A phenylalanine on one strand, close to a loop asparagine and several leucines, marks a patch on the target, chloroplastic translation initiation factor IF-1 from green plants.

Target sequence: MTTNKKENFKQNGLKLKGVVKQCLSNGMFYVKLENNFQVLAHLSGKIRRNSIRILLGDNVIVELSPYDLSRGRILYRLNQKKK

The starting design is a helical minibinder of 94 residues: SPEEIEEEKREFYERILAQLKGLREMFSKVLKARESGGKAEGLPDYSREELENIYRFFENLLKRFEKEEPSPIVEELKKEIKEIMELVEKLMQQ

Here is the predicted structure of the unmutated complex.
């Protein structure tokens, strides 16, 4: 197991990997996704509650909004892993 | 003005359409890679459960646009969503 949550993708919604390209104010970020599109993403409540910092260049999982595919929320920060 | 509101709505839908086309291209590449027995570098590797969730996401999105008043841009949006759903369905059968 790479984390305590092996089922990262069980939640409803379209989840894509991305790289943070720009940090904005108020917990907003531009993230370049696997489909090469850039989205405006905010931090999920879980990330905020756990005081996880999201920085430029971080790899993240973004859940796209069903109401606007150019917007999403950052669910998890992915870390570089050595094994 | 009504013309400005309608133009802003069209521009918003055009942006969504471009994103849907990008997603369709991504899923098409994933499918082609799997059909060739390979794995495309930099493309997602979805599990069956993830693909089922993705299918439901687009199914719900399609239902939302089916409630919209018909127009050329709405029909294009629905067409792209249906094509993505077909690609995802094929991926689930792999």
């Amino acid at each position: 197991m790479t984390t305590n949550k092996k089922e990262n993708f069980k939640q409803n919604g379209l989840k894509l990997k991305g790289v943070v390209k720009q940090c904005l104010s108020n917990g907003m970020f531009y993230v370049k996704l696997e489909n090469n599109f850039q989205v405006l993403a905010h931090l999920s409540g879980k990330i905020r509650r756990n005081s996880i910092r999201i920085l430029l260049g971080d790899n993240v999982i973004v859940e796209l909004s069903p109401y606007d595919l150019s917007r999403g929320r950052i669910l998890y920060r992915l870390n570089q892993k050595k094994k | 003005s009504p013309e400005e509101i309608e133009e802003e709505k069209r521009e918003f839908y055009e942006r969504i359409l471009a994103q849907l086309k990008g997603l369709r291209e991504m899923f098409s590449k994933v499918l082609k890679a799997r059909e060739s027995g390979g794995k495309a570098e930099g493309l997602p590797d979805y599990s069956r459960e993830e693909l089922e969730n993705i299918y439901r996401f687009f199914e719900n999105l399609l239902k939302r646009f089916e409630k919209e008043e018909p127009s050329p841009i709405v029909e294009e949006l629905k067409k792209e969503i249906k094509e993505i759903m077909e690609l995802v369905e094929k991926l689930m059968q792999q």

All structures here are predicted, and each effect comes from comparing computed interfaces, not from measurement. Mutations are always in the binder.

The first mutant, F57N, replaces a phenylalanine in helix 2 whose contacts are unknown, since the starting design has no reliable placement on the target. In the prediction, the change seems to hurt. The mutant cannot be placed either, so no contact explains the decline, and the starting design stays.

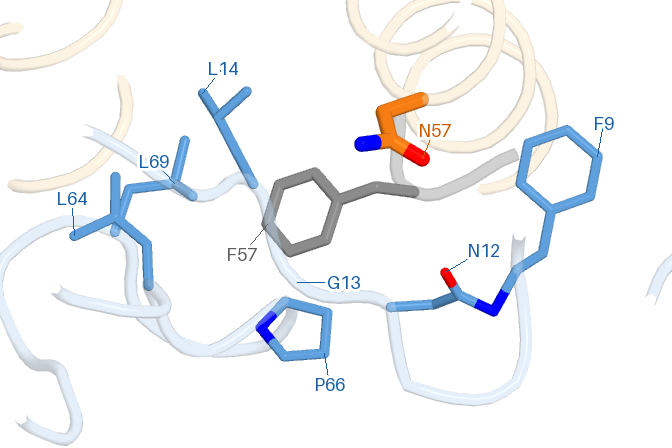
F57N near target Gly13, Leu14 and Pro66, with the old side chain gray, the new one orange and target residues blue. Only one of the repeated predictions is pictured each time, with dashes for its possible hydrogen bonds; only those that persist from model to model count as bonds in the text.

L61M alters a leucine one turn further along helix 2, also without assignable contacts. It may render the binder far more potent, by prediction, and is kept. Met61 rests against target Pro66 and Leu69, where its longer, unbranched chain probably fits the nonpolar surface better.

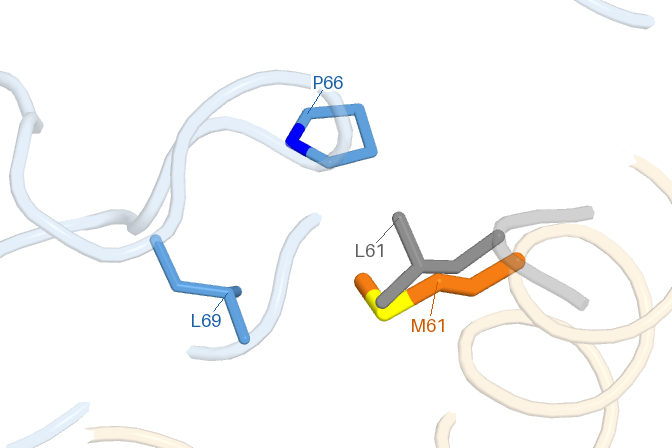
L61M with target Pro66 and Leu69.

In helix 1, binder Gly22 only grazes target Asn35 and Phe37. Computed for G22S: much tighter binding, so L61M/G22S becomes the best design so far. Ser22 hydrogen bonds to Asn35, including its backbone, and lies against Phe37, while binder Leu23 gains contact with target Leu16. A small hydroxyl seems to supply polar contacts without crowding the helix.

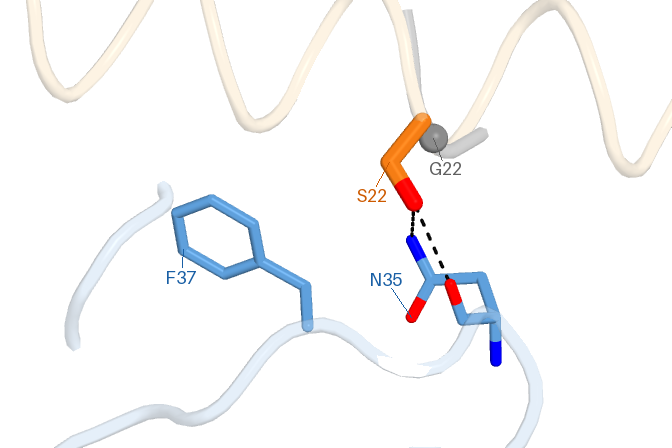
G22S with target Asn35 and Phe37.

V30I enlarges a helix 1 valine that has no consistent contact with the target. Compared with the best design so far, it produces equivalent predicted binding and is not kept. Isoleucine makes no lasting contact either.

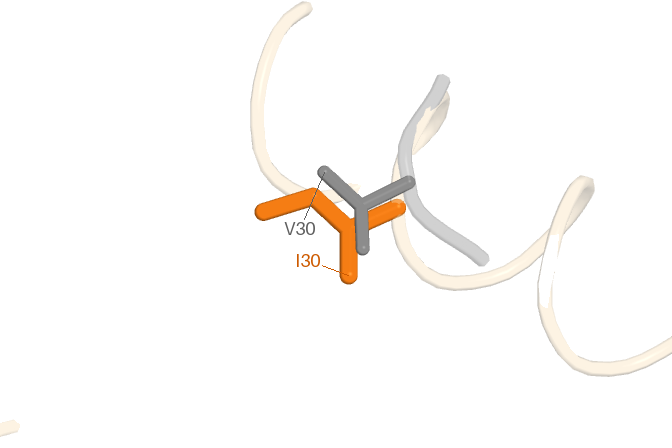
V30I, with no target residue close enough to show.

M26I changes a helix 1 methionine that lies against target Leu16 and Asn35. It greatly impairs modelled binding. Ile26 reaches only Asn35, binder Leu23 also leaves Leu16, and binder Gln19 and Ser22 each lose a hydrogen bond to Asn35. The shorter, branched side chain may unsettle this whole stretch of the interface.

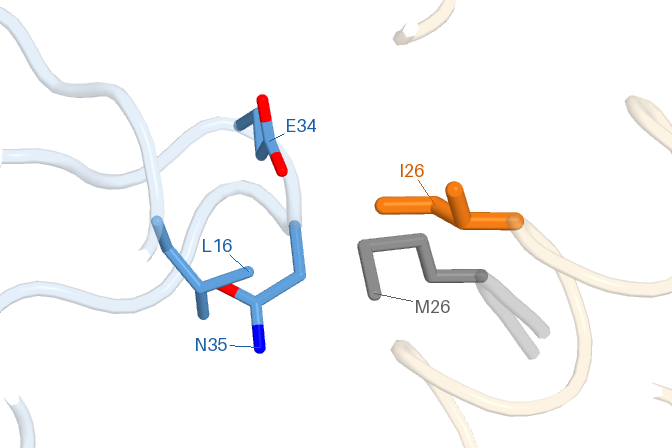
M26I with target Leu16, Glu34 and Asn35.

Binder Phe57 now touches target Gly13, Leu14, Ser65, Pro66 and Leu69. With F57M, predicted binding moves upward, and the mutation is carried forward to give L61M/G22S/F57M. Met57 keeps only Gly13, Leu14 and Pro66, but binder Tyr46 gains contact with Leu14. A flexible nonpolar chain may let its neighbours settle more closely than the ring does, while retaining the greasy character that asparagine lacks.

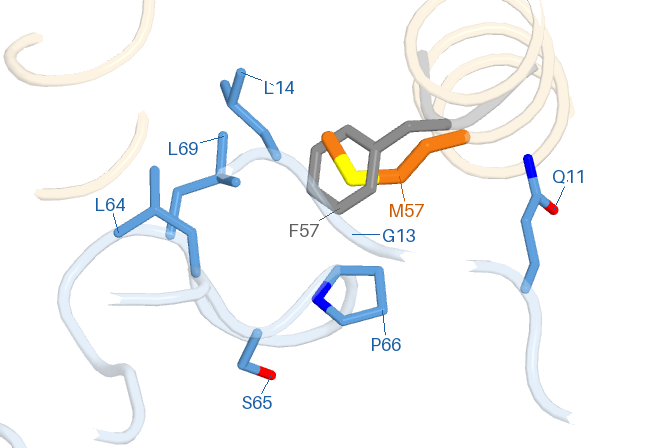
F57M with target residues including Gly13, Leu14, Ser65, Pro66 and Leu69.

Next door, binder Phe58 sits against target Leu14. The F58R change seems to hurt predicted binding badly. The mutant has no dependable placement, plausibly because a charged group is a poor partner for leucine.

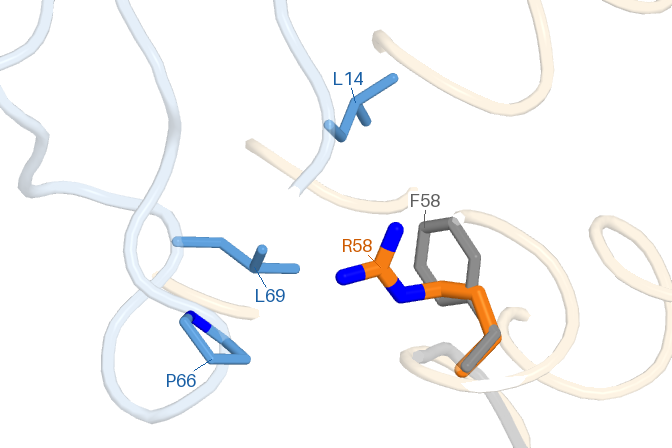
F58R laid onto the earlier design's pose, with target Leu14, Pro66 and Leu69.

Q19N shortens a helix 1 glutamine that hydrogen bonds to target Asn35 and the Leu69 backbone, and touches Phe37 and Leu69. It may render the binder less potent in the model. Asn19 keeps these contacts, but binder Ser22 loses Phe37 and a hydrogen bond to Asn35, and binder Phe58 loses Leu14. Holding the same partners with a shorter chain perhaps pulls the neighbours out of position.

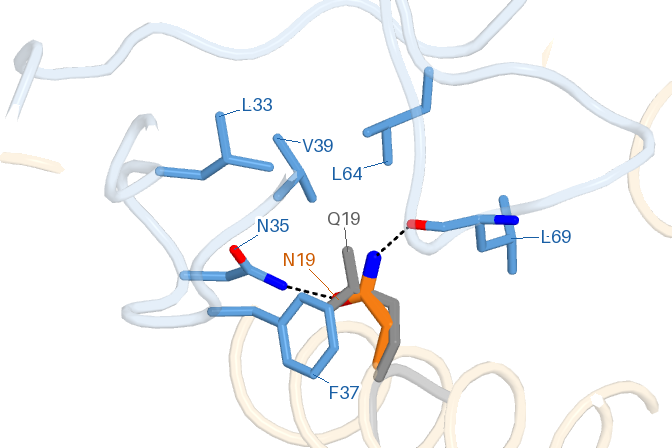
Q19N with target residues including Asn35, Phe37 and Leu69.

R15E reverses the charge of a helix 1 residue that just brushes target Phe37 and Ser70. Computed for R15E: far weaker binding. The mutant cannot be placed with confidence. The light contacts of arginine do not explain so large an effect, although repulsion from nearby target Asp68 is conceivable.

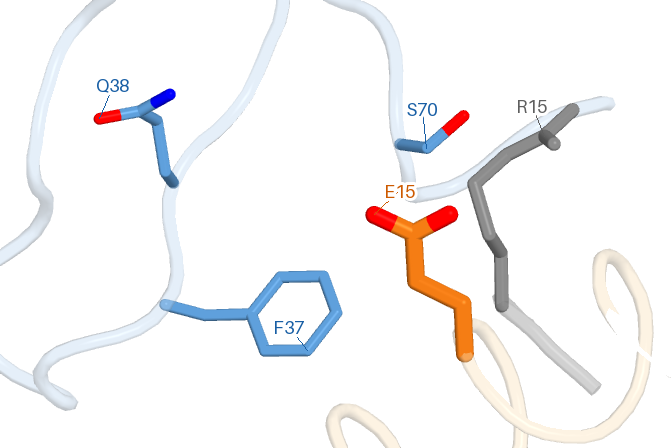
R15E with target Phe37, Gln38 and Ser70.

Binder Ile16, in helix 1, leans on target Asp68 and Leu69. Against the best design so far, I16T produces about the same predicted binding and is set aside. Thr16 scarcely reaches Leu69, but binder Arg15 gains a hydrogen bond to target Ser70, which may offset the lost packing.

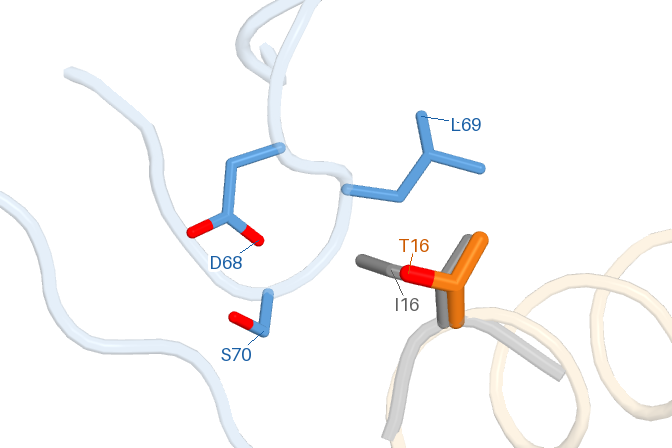
I16T with target Asp68, Leu69 and Ser70.

F12K puts a positive charge in place of a helix 1 ring that touches target Asp68. It has no appreciable effect on modelled binding and is not kept. Lys12 also lies against Asp68, but the opposite charges bring no evident benefit.

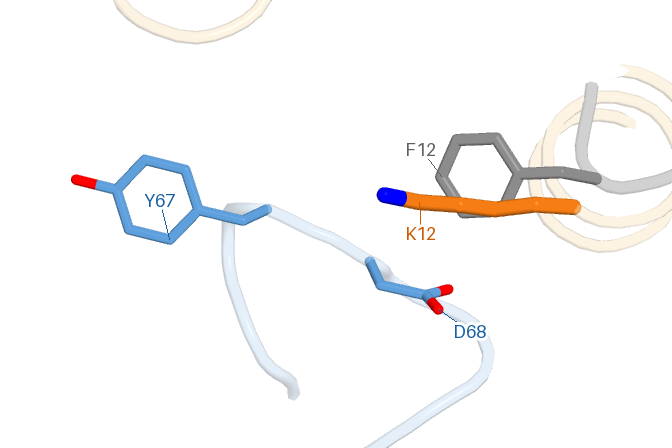
F12K with target Tyr67 and Asp68.

F58N returns to the binder phenylalanine that covers target Leu14. Predicted binding moves sharply downward. As with arginine, no reliable pose emerges. Since a long charged residue and a small neutral one both fare badly, the loss of nonpolar bulk is the likely cause.

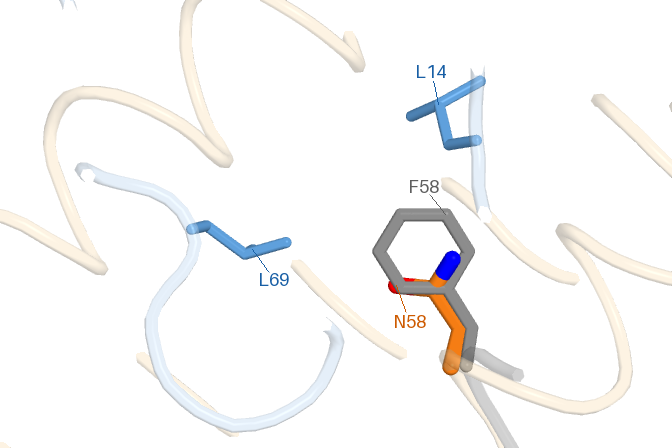
F58N laid onto the earlier design's pose, with target Leu14 and Leu69.

F12L substitutes an aliphatic side chain for the ring beside target Asp68. The change seems to do nothing to predicted binding, and Phe12 stays. Leu12 still touches Asp68, though binder Ile16 loses target Leu69. With three different side chains performing alike, this position appears permissive.

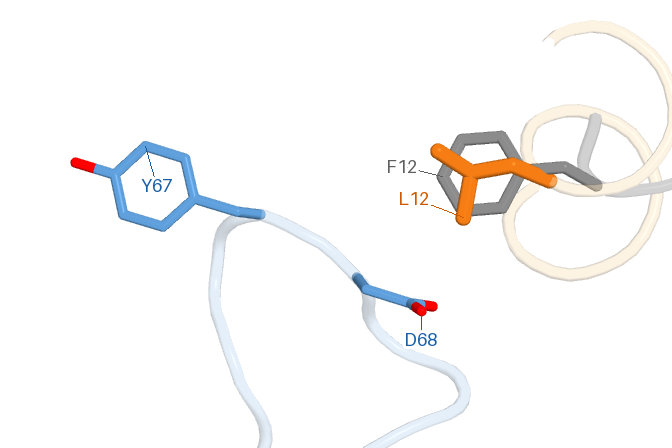
F12L with target Tyr67 and Asp68.

S22Y replaces the binder serine that hydrogen bonds to target Asn35 and touches Phe37. It may leave the binder far less potent, according to the prediction. Tyr22 touches both residues but hydrogen bonds to neither. Binder Gln19 loses its bond to Asn35, binder Met26 leaves Asn35, and binder Pro44 leaves target Glu34, suggesting that the ring wedges the surfaces apart.

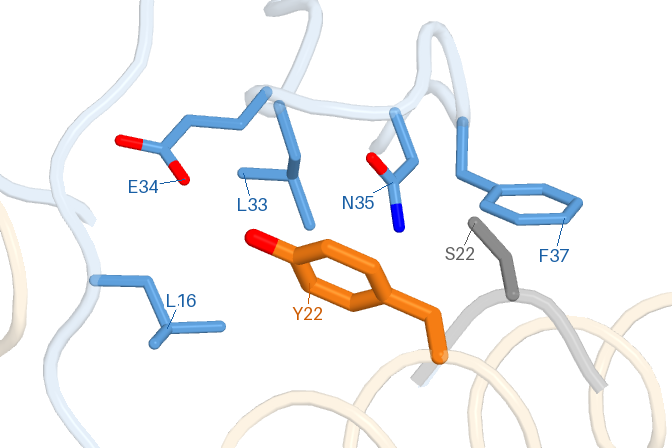
S22Y with target residues including Glu34, Asn35 and Phe37.

In helix 2, binder Asn53 makes only glancing contact with target Asn12. Computed for N53H: essentially unaltered binding, so it is not adopted. His53 skims target Lys10, Gln11 and Asn12, probably too lightly to matter.

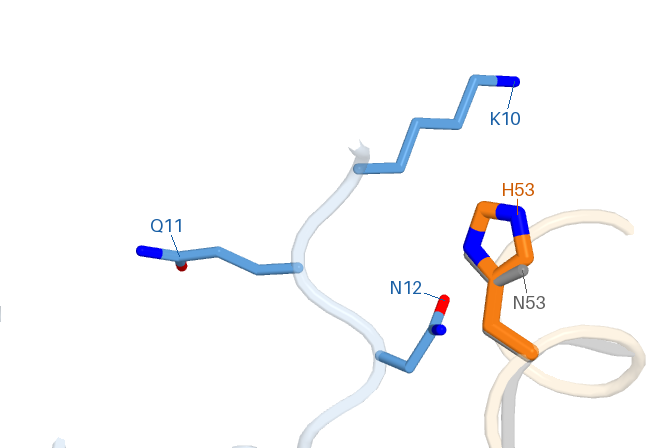
N53H with target Lys10, Gln11 and Asn12.

M61Y places a ring where binder methionine meets target Pro66 and Leu69. Compared with the best design so far, it produces looser predicted binding. Tyr61 keeps both partners, but binder Ala18 and Ser22 lose target Phe37. The rigid ring may shift the binder; like the leucine result, this suggests that a slender, flexible chain fits best.

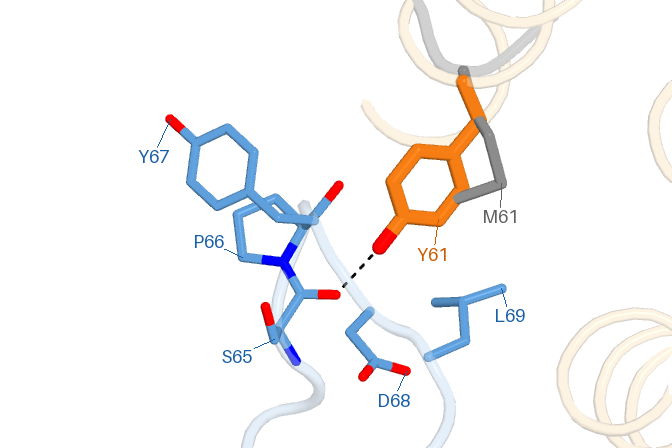
M61Y with target Ser65, Pro66, Tyr67, Asp68 and Leu69.

F27E introduces an acid in helix 1, where binder Phe27 makes only marginal contact with target Leu14. It severely impairs modelled binding. Glu27 has no stable target contact, and the binder shifts: its Ala18 and Ser22 leave target Phe37, and its Tyr46 leaves Leu14. The phenylalanine may support the binder's own core, and through it the interface.

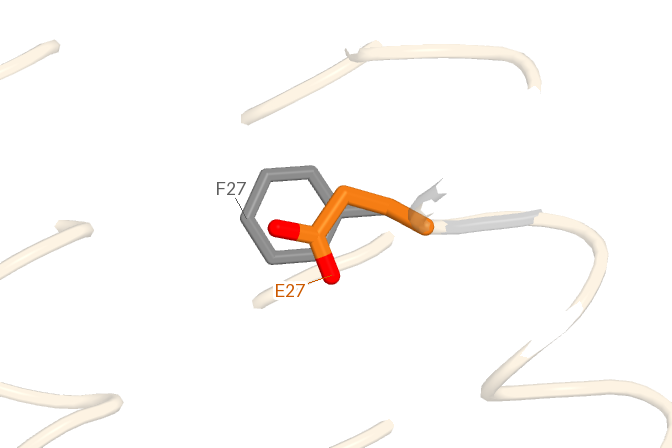
F27E, with the old binder laid onto the new pose and no target residue close enough to show.

S22D puts a carboxylate in place of the binder hydroxyl that bonds to target Asn35 beside Phe37. Predicted binding moves steeply downward. The mutant has no trustworthy placement. Aspartate is costly to bury and cannot donate a hydrogen bond as serine can, which may explain why modest size is not enough here.

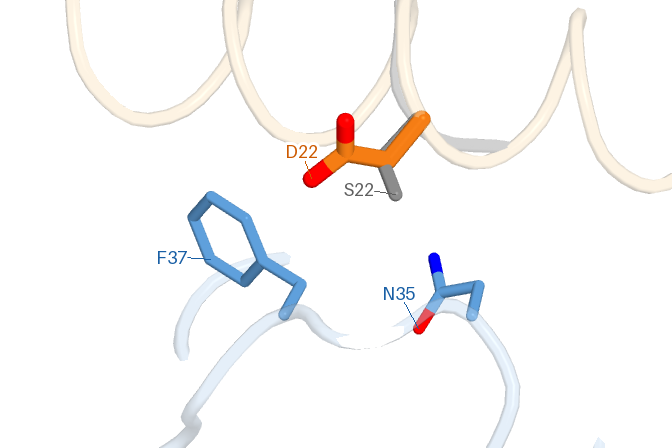
S22D laid onto the earlier design's pose, with target Asn35 and Phe37.

The best design overall is L61M/G22S/F57M, which is predicted to bind far better than the starting design and has a confidently modelled interface.

Final sequence: SPEEIEEEKREFYERILAQLKSLREMFSKVLKARESGGKAEGLPDYSREELENIYRMFENMLKRFEKEEPSPIVEELKKEIKEIMELVEKLMQQ

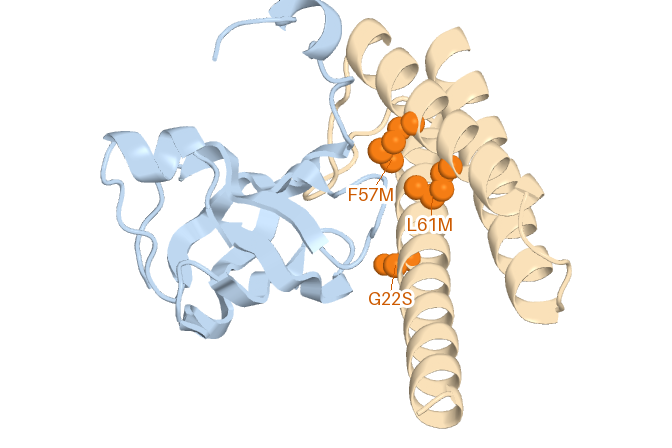
The whole final complex, with the target pale blue, the binder pale orange and the side chains that differ from the start as orange spheres.

The predictions favor a binder that pairs precise polar contacts with adaptable nonpolar packing. Around target Asn35 and Phe37, helix 1 does best with a small, neutral hydrogen bond donor, Ser22, and with Gln19, long enough to bridge Asn35 and the Leu69 backbone without disturbing its neighbours. Binder Met26 extends this face to target Leu16. Over target Leu14, Pro66 and Leu69, the predictions favor the flexible chains of binder Met57 and Met61, with the nonpolar bulk of Phe58 against Leu14.

Binder Arg15 and Phe27 are worth retaining despite their slight contacts, since glutamate at either position is strongly disfavored. The predictions also argue against a large ring or an acid at binder position 22, isoleucine at 26, a shorter amide at 19, polar residues at 57 or 58, and tyrosine at 61. Binder positions 12, 16, 30 and 53 tolerate the substitutions tried, with little change in expected binding.